# Substitutions in a nanobody modeled against a RelE/ParE family toxin

The surface covered by the nanobody (VHH) is formed mainly by helices and an N-terminal strand, and mixes hydrophobic side chains with glutamates. It belongs to a type II toxin-antitoxin system RelE/ParE family toxin from an Omnitrophica bacterium. All structures and outcomes described here are model predictions, plausible but untested by experiment.

Target sequence: MRNIVILPSFERSLKKLTPQEKKQTAESLETFNGMLAFGHFPTGLGFKKINHDKYELRVTIRLRVVMKIEGDACYLVLVGNHDEVRRYLRNYR

Starting binder sequence: EVQLVESGGGLVQAGGSLRLSCAASGSTLSDNANRWYRQAPGKQRELVASINSRGITRYVDSVKGRFTISRDNAENTLYLQMNSLKPEDTAVYYCWDFKLIGGSIDYWGQGTQVTVSS

Predicted starting complex, target first:
Amino acid sequence: MRNIVILPSFERSLKKLTPQEKKQTAESLETFNGMLAFGHFPTGLGFKKINHDKYELRVTIRLRVVMKIEGDACYLVLVGNHDEVRRYLRNYR
Amino acid sequence: EVQLVESGGGLVQAGGSLRLSCAASGSTLSDNANRWYRQAPGKQRELVASINSRGITRYVDSVKGRFTISRDNAENTLYLQMNSLKPEDTAVYYCWDFKLIGGSIDYWGQGTQVTVSS
């Protein structure tokens, strides 16, 4: 899980965020990436499995990142609010 | 676009000190997380130290108390002060910058060799 790949869908959703939200998203992803290197996982900030190959990383109370994990790669799929994430999951299981 | 250029490596006797520098262009280091990694011959690249966008630093246990990561925001330069060097610190040291733009999350320098003789 040391390779992070940014998908075009993530780039599109990231572009819709405010500068502050972009910064918060980057900080959460940097923490996630760094925690794998230091062997710690955040508790209470919410990294959780949401189906067989998809995971959610909570950025704020309103903002989260969906990622797909396959083998040694972590694909960033989108960043958005609860409704946007649920809509994505409904369309892609 | 983003360029990271390390310098300050060299040959030093055990117990000595070196200060590594990483000059950045195309990225403002203080807006991001920055790290030093190292790779010894025949080994995988390993994390050494990190400083996040808020200035909080972290170190792996093997260098804690001997190495200090810092950043000069006016010069857009990342540093690694290495004291009490040991032969096992011998490696190529790499600067790393987190940037969530352009389809990538990270950028690497070319590295600078540090050799610690006994």

Numbering is sequential along each chain and follows no antibody scheme. In the starting model, binder CDR3 lies against the target's strand (Ile4, Ile6) and neighboring helical residues (Glu11, Leu14, Ala26, Leu29). CDR1, CDR2 and part of the framework meet the helical stretch from target Glu27 to Phe38. Every substitution is made in the binder, and each trial is compared with the parent sequence, meaning the best design up to that point.

## Trial 1: A33R/L100Y

The predicted effect of A33R/L100Y on binding is strongly negative. In the parent sequence, CDR1 Ala33 rests against target Glu30, and CDR3 Leu100 fits among target Ile6, Leu14, Ala26 and Leu29. The variant cannot be placed reliably on the target. Either larger side chain could crowd its site, but their effects cannot be separated.

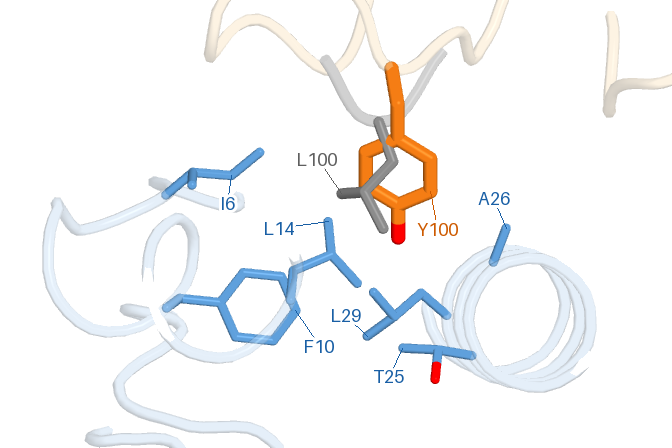
L100Y near target Ile6, Leu14, Ala26 and Leu29, with the old side chain in gray, the new one in orange and target residues in blue. Only one of the repeated predictions is pictured each time, with dashes for its possible hydrogen bonds; the text counts only contacts that most of the models share.

## Trial 2: I105D

When I105D is modeled, the complex is destabilized. CDR3 Ile105 makes hydrophobic contact with target Ile4 and Ile6, whereas the aspartate variant has no well-defined binding mode. A carboxylate probably pays a desolvation cost here that the isoleucines cannot repay.

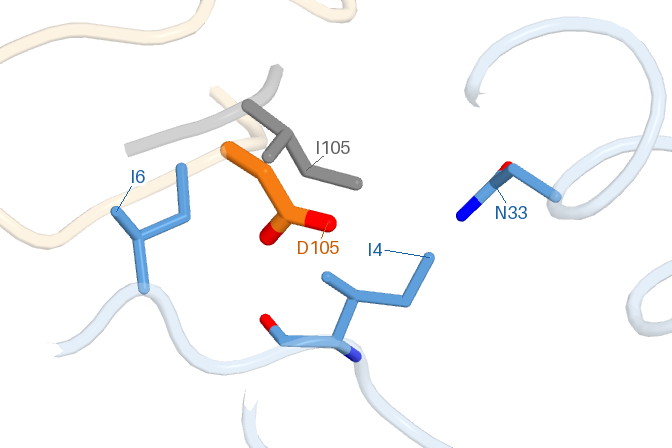
I105D with target Ile4, Ile6 and Asn33.

## Trial 3: I105S

Against the target, the I105S variant is predicted to perform on par with the parent sequence. Serine keeps the contact with target Ile6 and hydrogen-bonds to the Ile4 backbone, while binder Phe98 gains contact with Ile4. These interactions may offset the lost hydrophobic bulk, suggesting that aspartate's difficulty is its charge. Ile105 is retained.

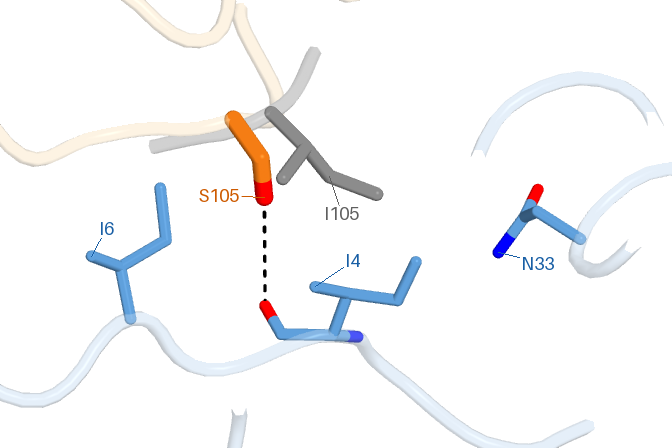
I105S with target Ile4, Ile6 and Asn33.

## Trial 4: R58E

Against the parent sequence, R58E likely wins on binding. CDR2 Arg58 lies against target Phe38. Glutamate preserves that contact and adds a hydrogen bond to target His40, in the adjoining loop. A carboxylate suits a histidine that can act as a donor, which plausibly explains the gain. R58E is carried forward.

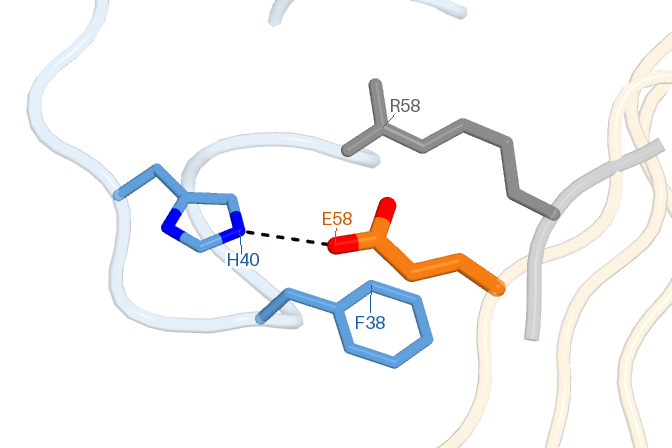
R58E with target Phe38 and His40.

## Trial 5: S53E/Y59F

Versus the parent sequence, S53E/Y59F is predicted to bind far worse. CDR2 Ser53, which bonds to target Glu27 in the starting model, now hydrogen-bonds to Glu30. Glutamate replaces that bond with a negative charge close to Glu30. Binder residue 59 only grazes target Phe38 as either tyrosine or phenylalanine. Repulsion is a plausible cause, although neither substitution is tested alone.

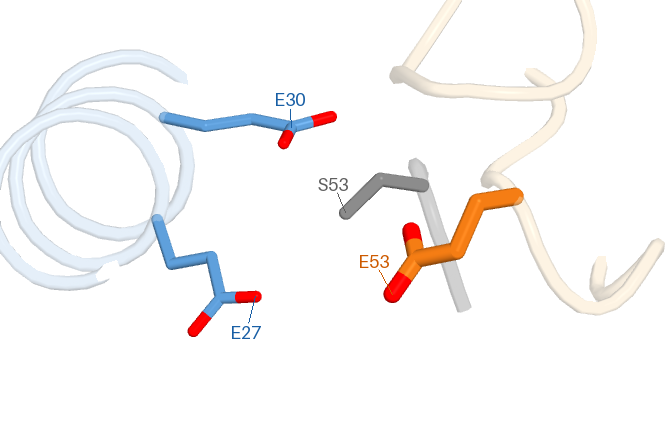
S53E with target Glu27 and Glu30.

## Trial 6: S104R

The computed effect of S104R on binding is positive. This CDR3 position makes only marginal contact with target Ile6 before and after the change, so the contacts do not explain the gain. S104R joins the parent sequence.

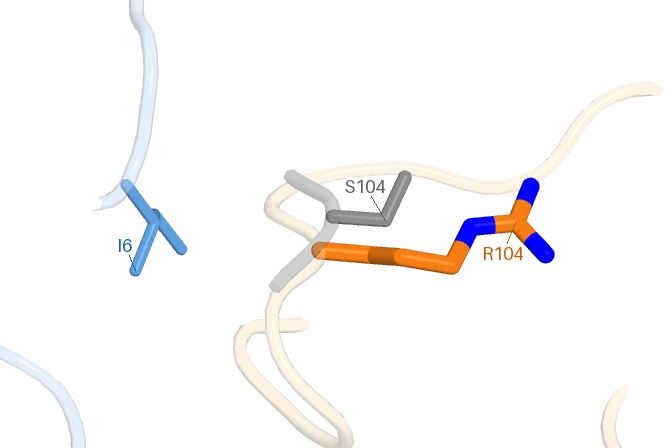
S104R with target Ile6.

## Trial 7: F98G

When F98G is modeled, the complex is destabilized. CDR3 Phe98 sits against target Leu29, Glu30 and Asn33, whereas glycine makes no persistent contact and the binder shifts. Binder Arg35 trades its hydrogen bond to target Asn33 for a salt bridge with Glu30, and binder Ala33 and Ser53 lose their hydrogen bonds to Glu30. Binder Leu100 and Ile101 reach target Ile4 and Phe10, respectively, but this apparently does not make up for the missing ring. Phe98 is retained.

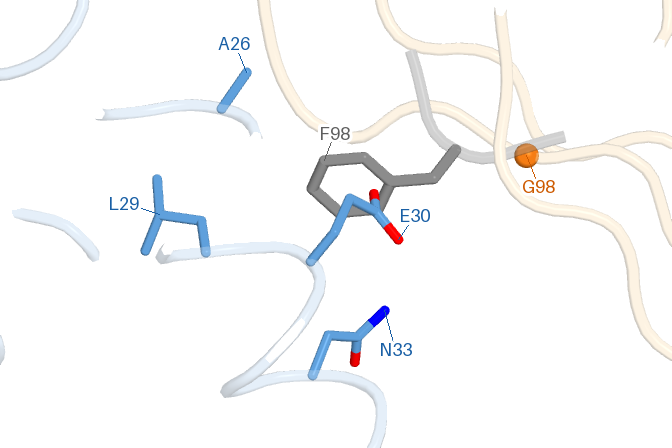
F98G with target Ala26, Leu29, Glu30 and Asn33.

## Trial 8: F98Y

Against the target, the F98Y variant is predicted to perform worse than the parent sequence. Tyrosine keeps the contacts with target Leu29 and Glu30, exchanges Asn33 for Ala26, and hydrogen-bonds to the backbone of Ala26 and Glu30. The added bonds may not repay the cost of fitting a hydroxyl against the helix, so Phe98 stays.

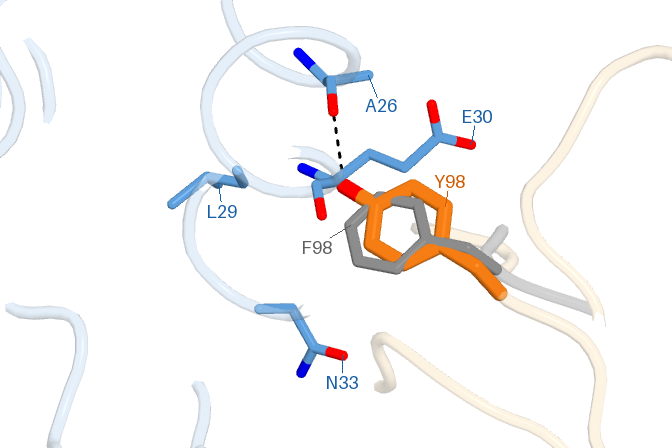
F98Y with target Ala26, Leu29, Glu30 and Asn33.

## Trial 9: A33Y/F98H

Against the parent sequence, A33Y/F98H likely loses on binding by a wide margin. Binder Ala33 and Phe98 both contact target Glu30, with Ala33 also forming a backbone hydrogen bond. Once both are replaced, no dependable arrangement of the complex emerges. Added bulk at 33 and added polarity at 98 could each contribute.

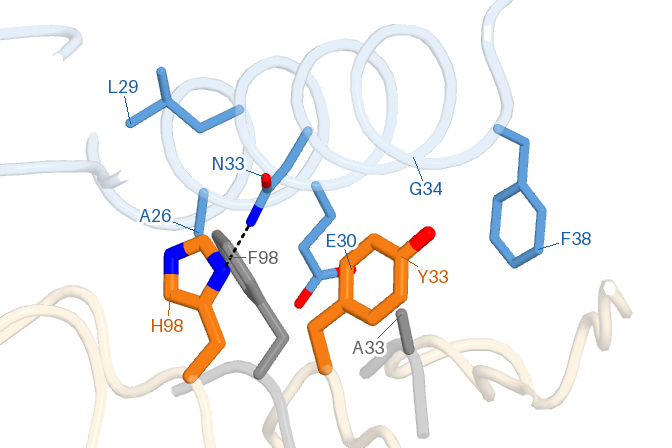
A33Y/F98H with target Ala26, Leu29, Glu30, Asn33 and Phe38.

## Trial 10: A33K

Versus the parent sequence, A33K is expected to bind far worse. Lysine might seem a natural partner for target Glu30, yet the close contact and backbone hydrogen bond of Ala33 give way to an ill-defined complex. Position 33 probably lacks room for a long side chain, consistent with the variants carrying arginine or tyrosine there.

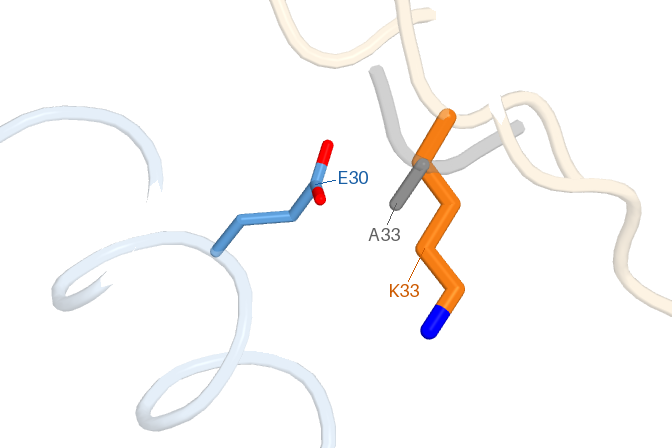
A33K with target Glu30.

## Trial 11: F98H

The predicted effect of F98H alone on binding is strongly negative. Histidine retains contact with target Glu30 but not Leu29 or Asn33, and binder Ile105 loses contact with target Ile6. Together with the glycine and tyrosine variants, this suggests that the site favors a large, fully nonpolar side chain.

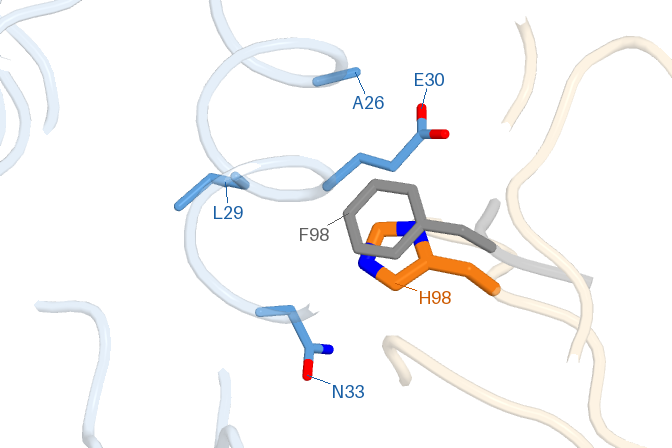
F98H with target Ala26, Leu29, Glu30 and Asn33.

## Trial 12: S50G/G103H

When S50G/G103H is modeled, the complex is stabilized. In CDR2, removing the Ser50 side chain reduces its contact with target Phe38 to a light touch. In CDR3, residue 103 only skirts target Ile6 and Glu11 as either glycine or histidine. These contacts neither explain the gain nor show which substitution provides it. Both are carried forward.

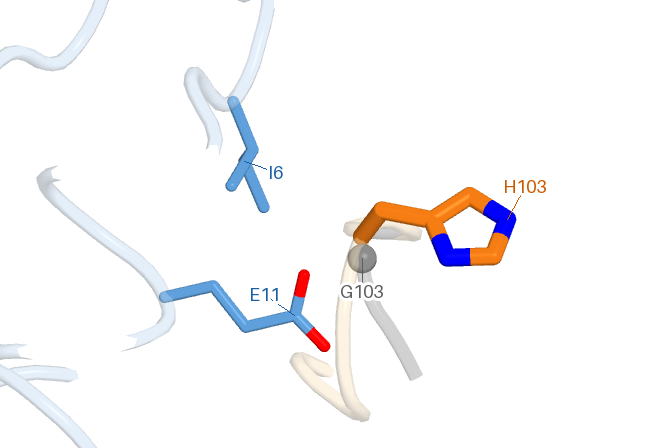
G103H with target Ile6 and Glu11.

## Trial 13: R35Q

Against the target, the R35Q variant is predicted to perform far worse than the parent sequence. CDR1 Arg35 hydrogen-bonds to target Asn33, whereas the shorter, neutral glutamine only brushes Asn33, Ala37 and Phe38. Binder Ser53 gains a backbone hydrogen bond to target Glu30, apparently without compensating. Arginine's reach, and perhaps its charge, seems important, and it is retained.

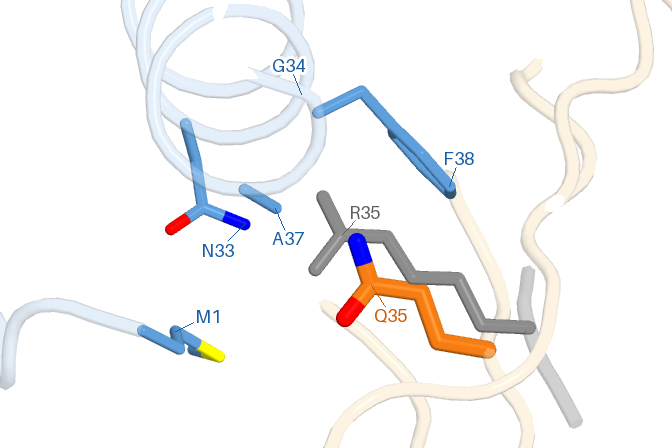
R35Q with target Asn33, Ala37 and Phe38.

## Trial 14: G102A

Against the parent sequence, G102A likely ties on binding. This CDR3 residue remains at the fringe of target Ile6 and Glu11, where an added methyl group presumably has little to gain or disturb. Gly102 is retained.

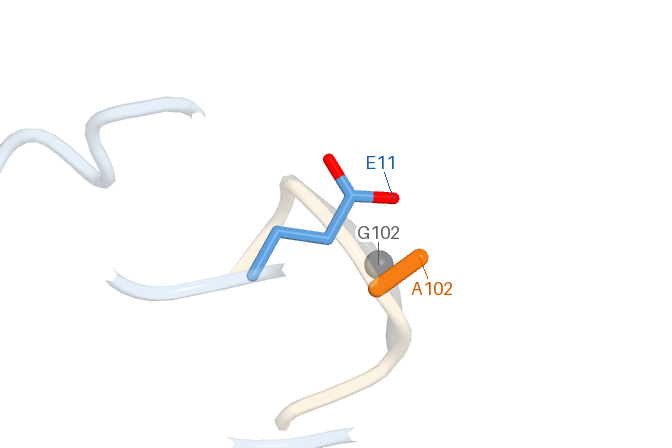
G102A with target Glu11.

## Trial 15: N32Y/G50L

Versus the parent sequence, N32Y/G50L is predicted to bind far worse. CDR1 Asn32 and CDR2 Gly50 make only slight contact with target Glu30 and Phe38, respectively, and the variant has no reliable placement. Leucine may crowd Phe38 where serine and glycine fit, but the tyrosine could equally be responsible.

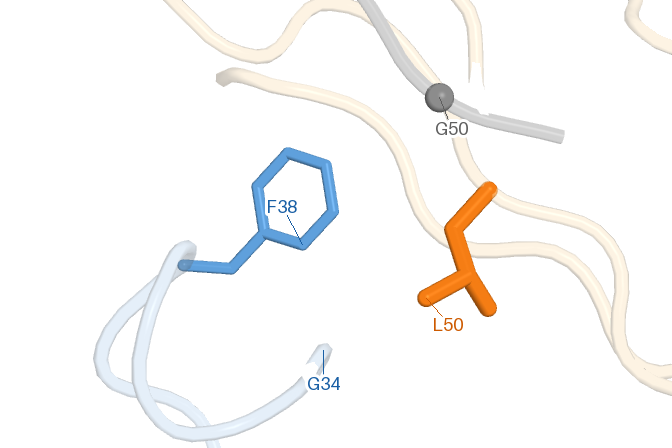
G50L with target Gly34 and Phe38.

## Trial 16: S53F

The computed effect of S53F on binding is positive. Ser53 offers a hydrogen bond to target Glu30, whereas phenylalanine lies across Glu27 and Glu30 and bonds to Glu30 through its backbone. Binder Phe98 and Leu100 also gain contacts with target Ala26 and Phe10, respectively. The ring probably covers the aliphatic parts of the glutamates without the repulsion expected from Glu53. S53F is carried forward.

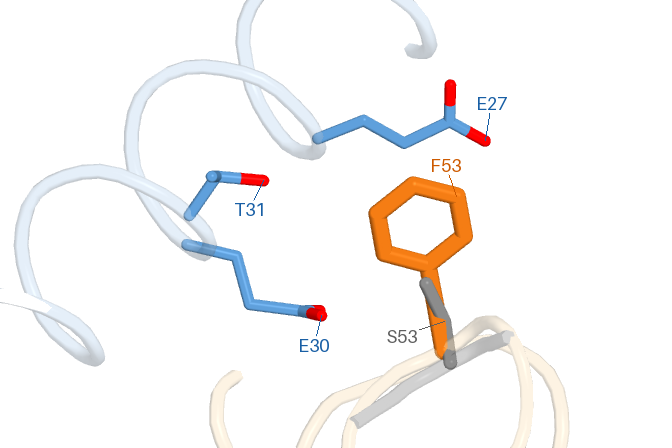
S53F with target Glu27, Glu30 and Thr31.

## Trial 17: H103Y

When H103Y is modeled, the stability of the complex is essentially unaffected. In the current parent sequence, CDR3 His103 hydrogen-bonds to target Glu11. Tyrosine instead rests against target Ile6, Pro8 and Glu11, while binder Phe98 loses contact with target Ala26 and Leu100 with Phe10 and Ala26. The gains and losses appear to cancel, and His103 stays.

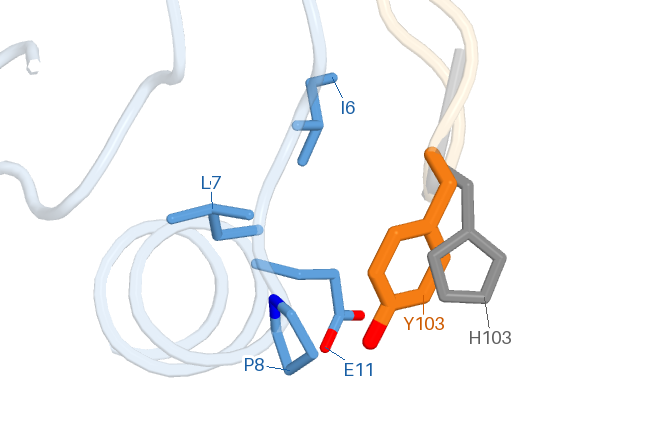
H103Y with target Ile6, Pro8 and Glu11.

## Trial 18: G102A

Against the target, the G102A variant, now made alongside Phe53, is predicted to perform on par with the parent sequence. Both glycine and alanine again lie at the edge of target Ile6 and Glu11, consistent with a peripheral role. Gly102 is retained.

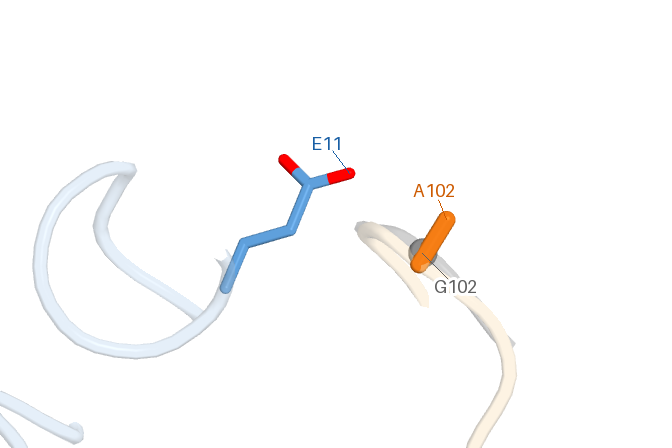
G102A with target Glu11.

## Trial 19: N52G

Against the parent sequence, N52G likely loses on binding. CDR2 Asn52 has only a faint contact with target Glu30, and glycine has no lasting one. So small a change hardly explains the outcome, although glycine might loosen the loop that presents Phe53. Asn52 is retained.

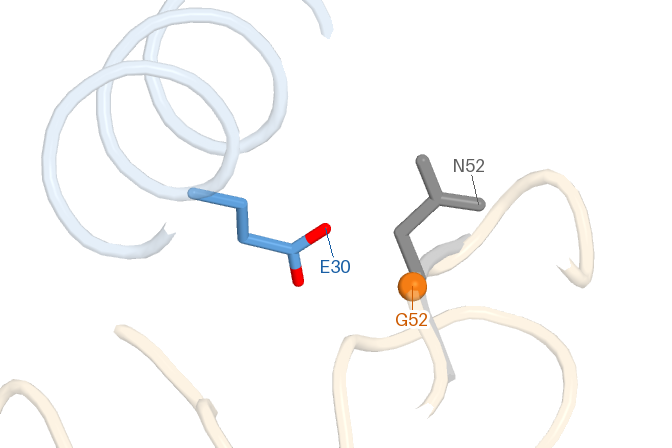
N52G with target Glu30.

## Final design and interface preferences

The best design overall comes from trial 16 and carries S50G/S53F/R58E/G103H/S104R. It is predicted to bind far better than the starting design, with a confidently modeled interface.

Final binder sequence: EVQLVESGGGLVQAGGSLRLSCAASGSTLSDNANRWYRQAPGKQRELVAGINFRGITEYVDSVKGRFTISRDNAENTLYLQMNSLKPEDTAVYYCWDFKLIGHRIDYWGQGTQVTVSS

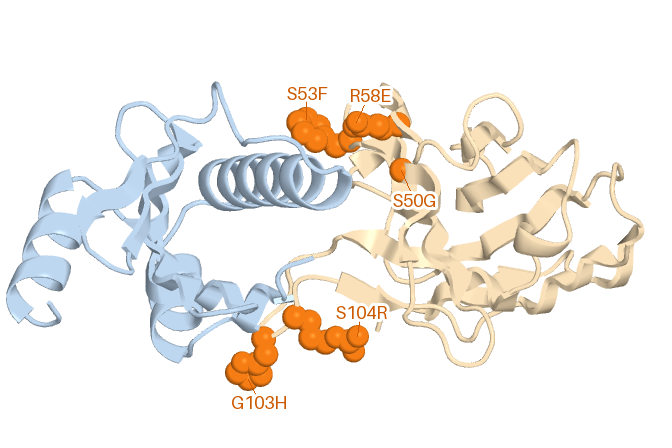
The final complex, with the target in pale blue, the binder in pale orange and side chains that differ from the start as orange spheres.

The predictions favor a hydrophobic CDR3 core. Binder Phe98 covers target Ala26, Leu29 and Glu30, and outperforms glycine, tyrosine and histidine. Binder Leu100 meets target Phe10, Leu14 and Ala26, although it is never varied alone. Binder position 105 accepts isoleucine or serine against target Ile4 and Ile6. Nearby, histidine and tyrosine serve comparably at 103, and arginine is preferred to serine at 104 for reasons the contacts leave open.

Along the helix, the models favor a small residue at binder position 33 beside target Glu30, arginine at 35 to reach target Asn33, and phenylalanine at 53 over target Glu27 and Glu30. At the far end, framework Leu47 contacts target Ala37 and Phe38, and glutamate at binder position 58 pairs with target His40.

The predictions argue against a long side chain at binder position 33, glutamine at 35, glycine at 52, a smaller or more polar residue at 98, and aspartate at 105. Negative charge at 53 and bulk at 32 or 50 also appear unfavorable, though that evidence comes only from paired substitutions.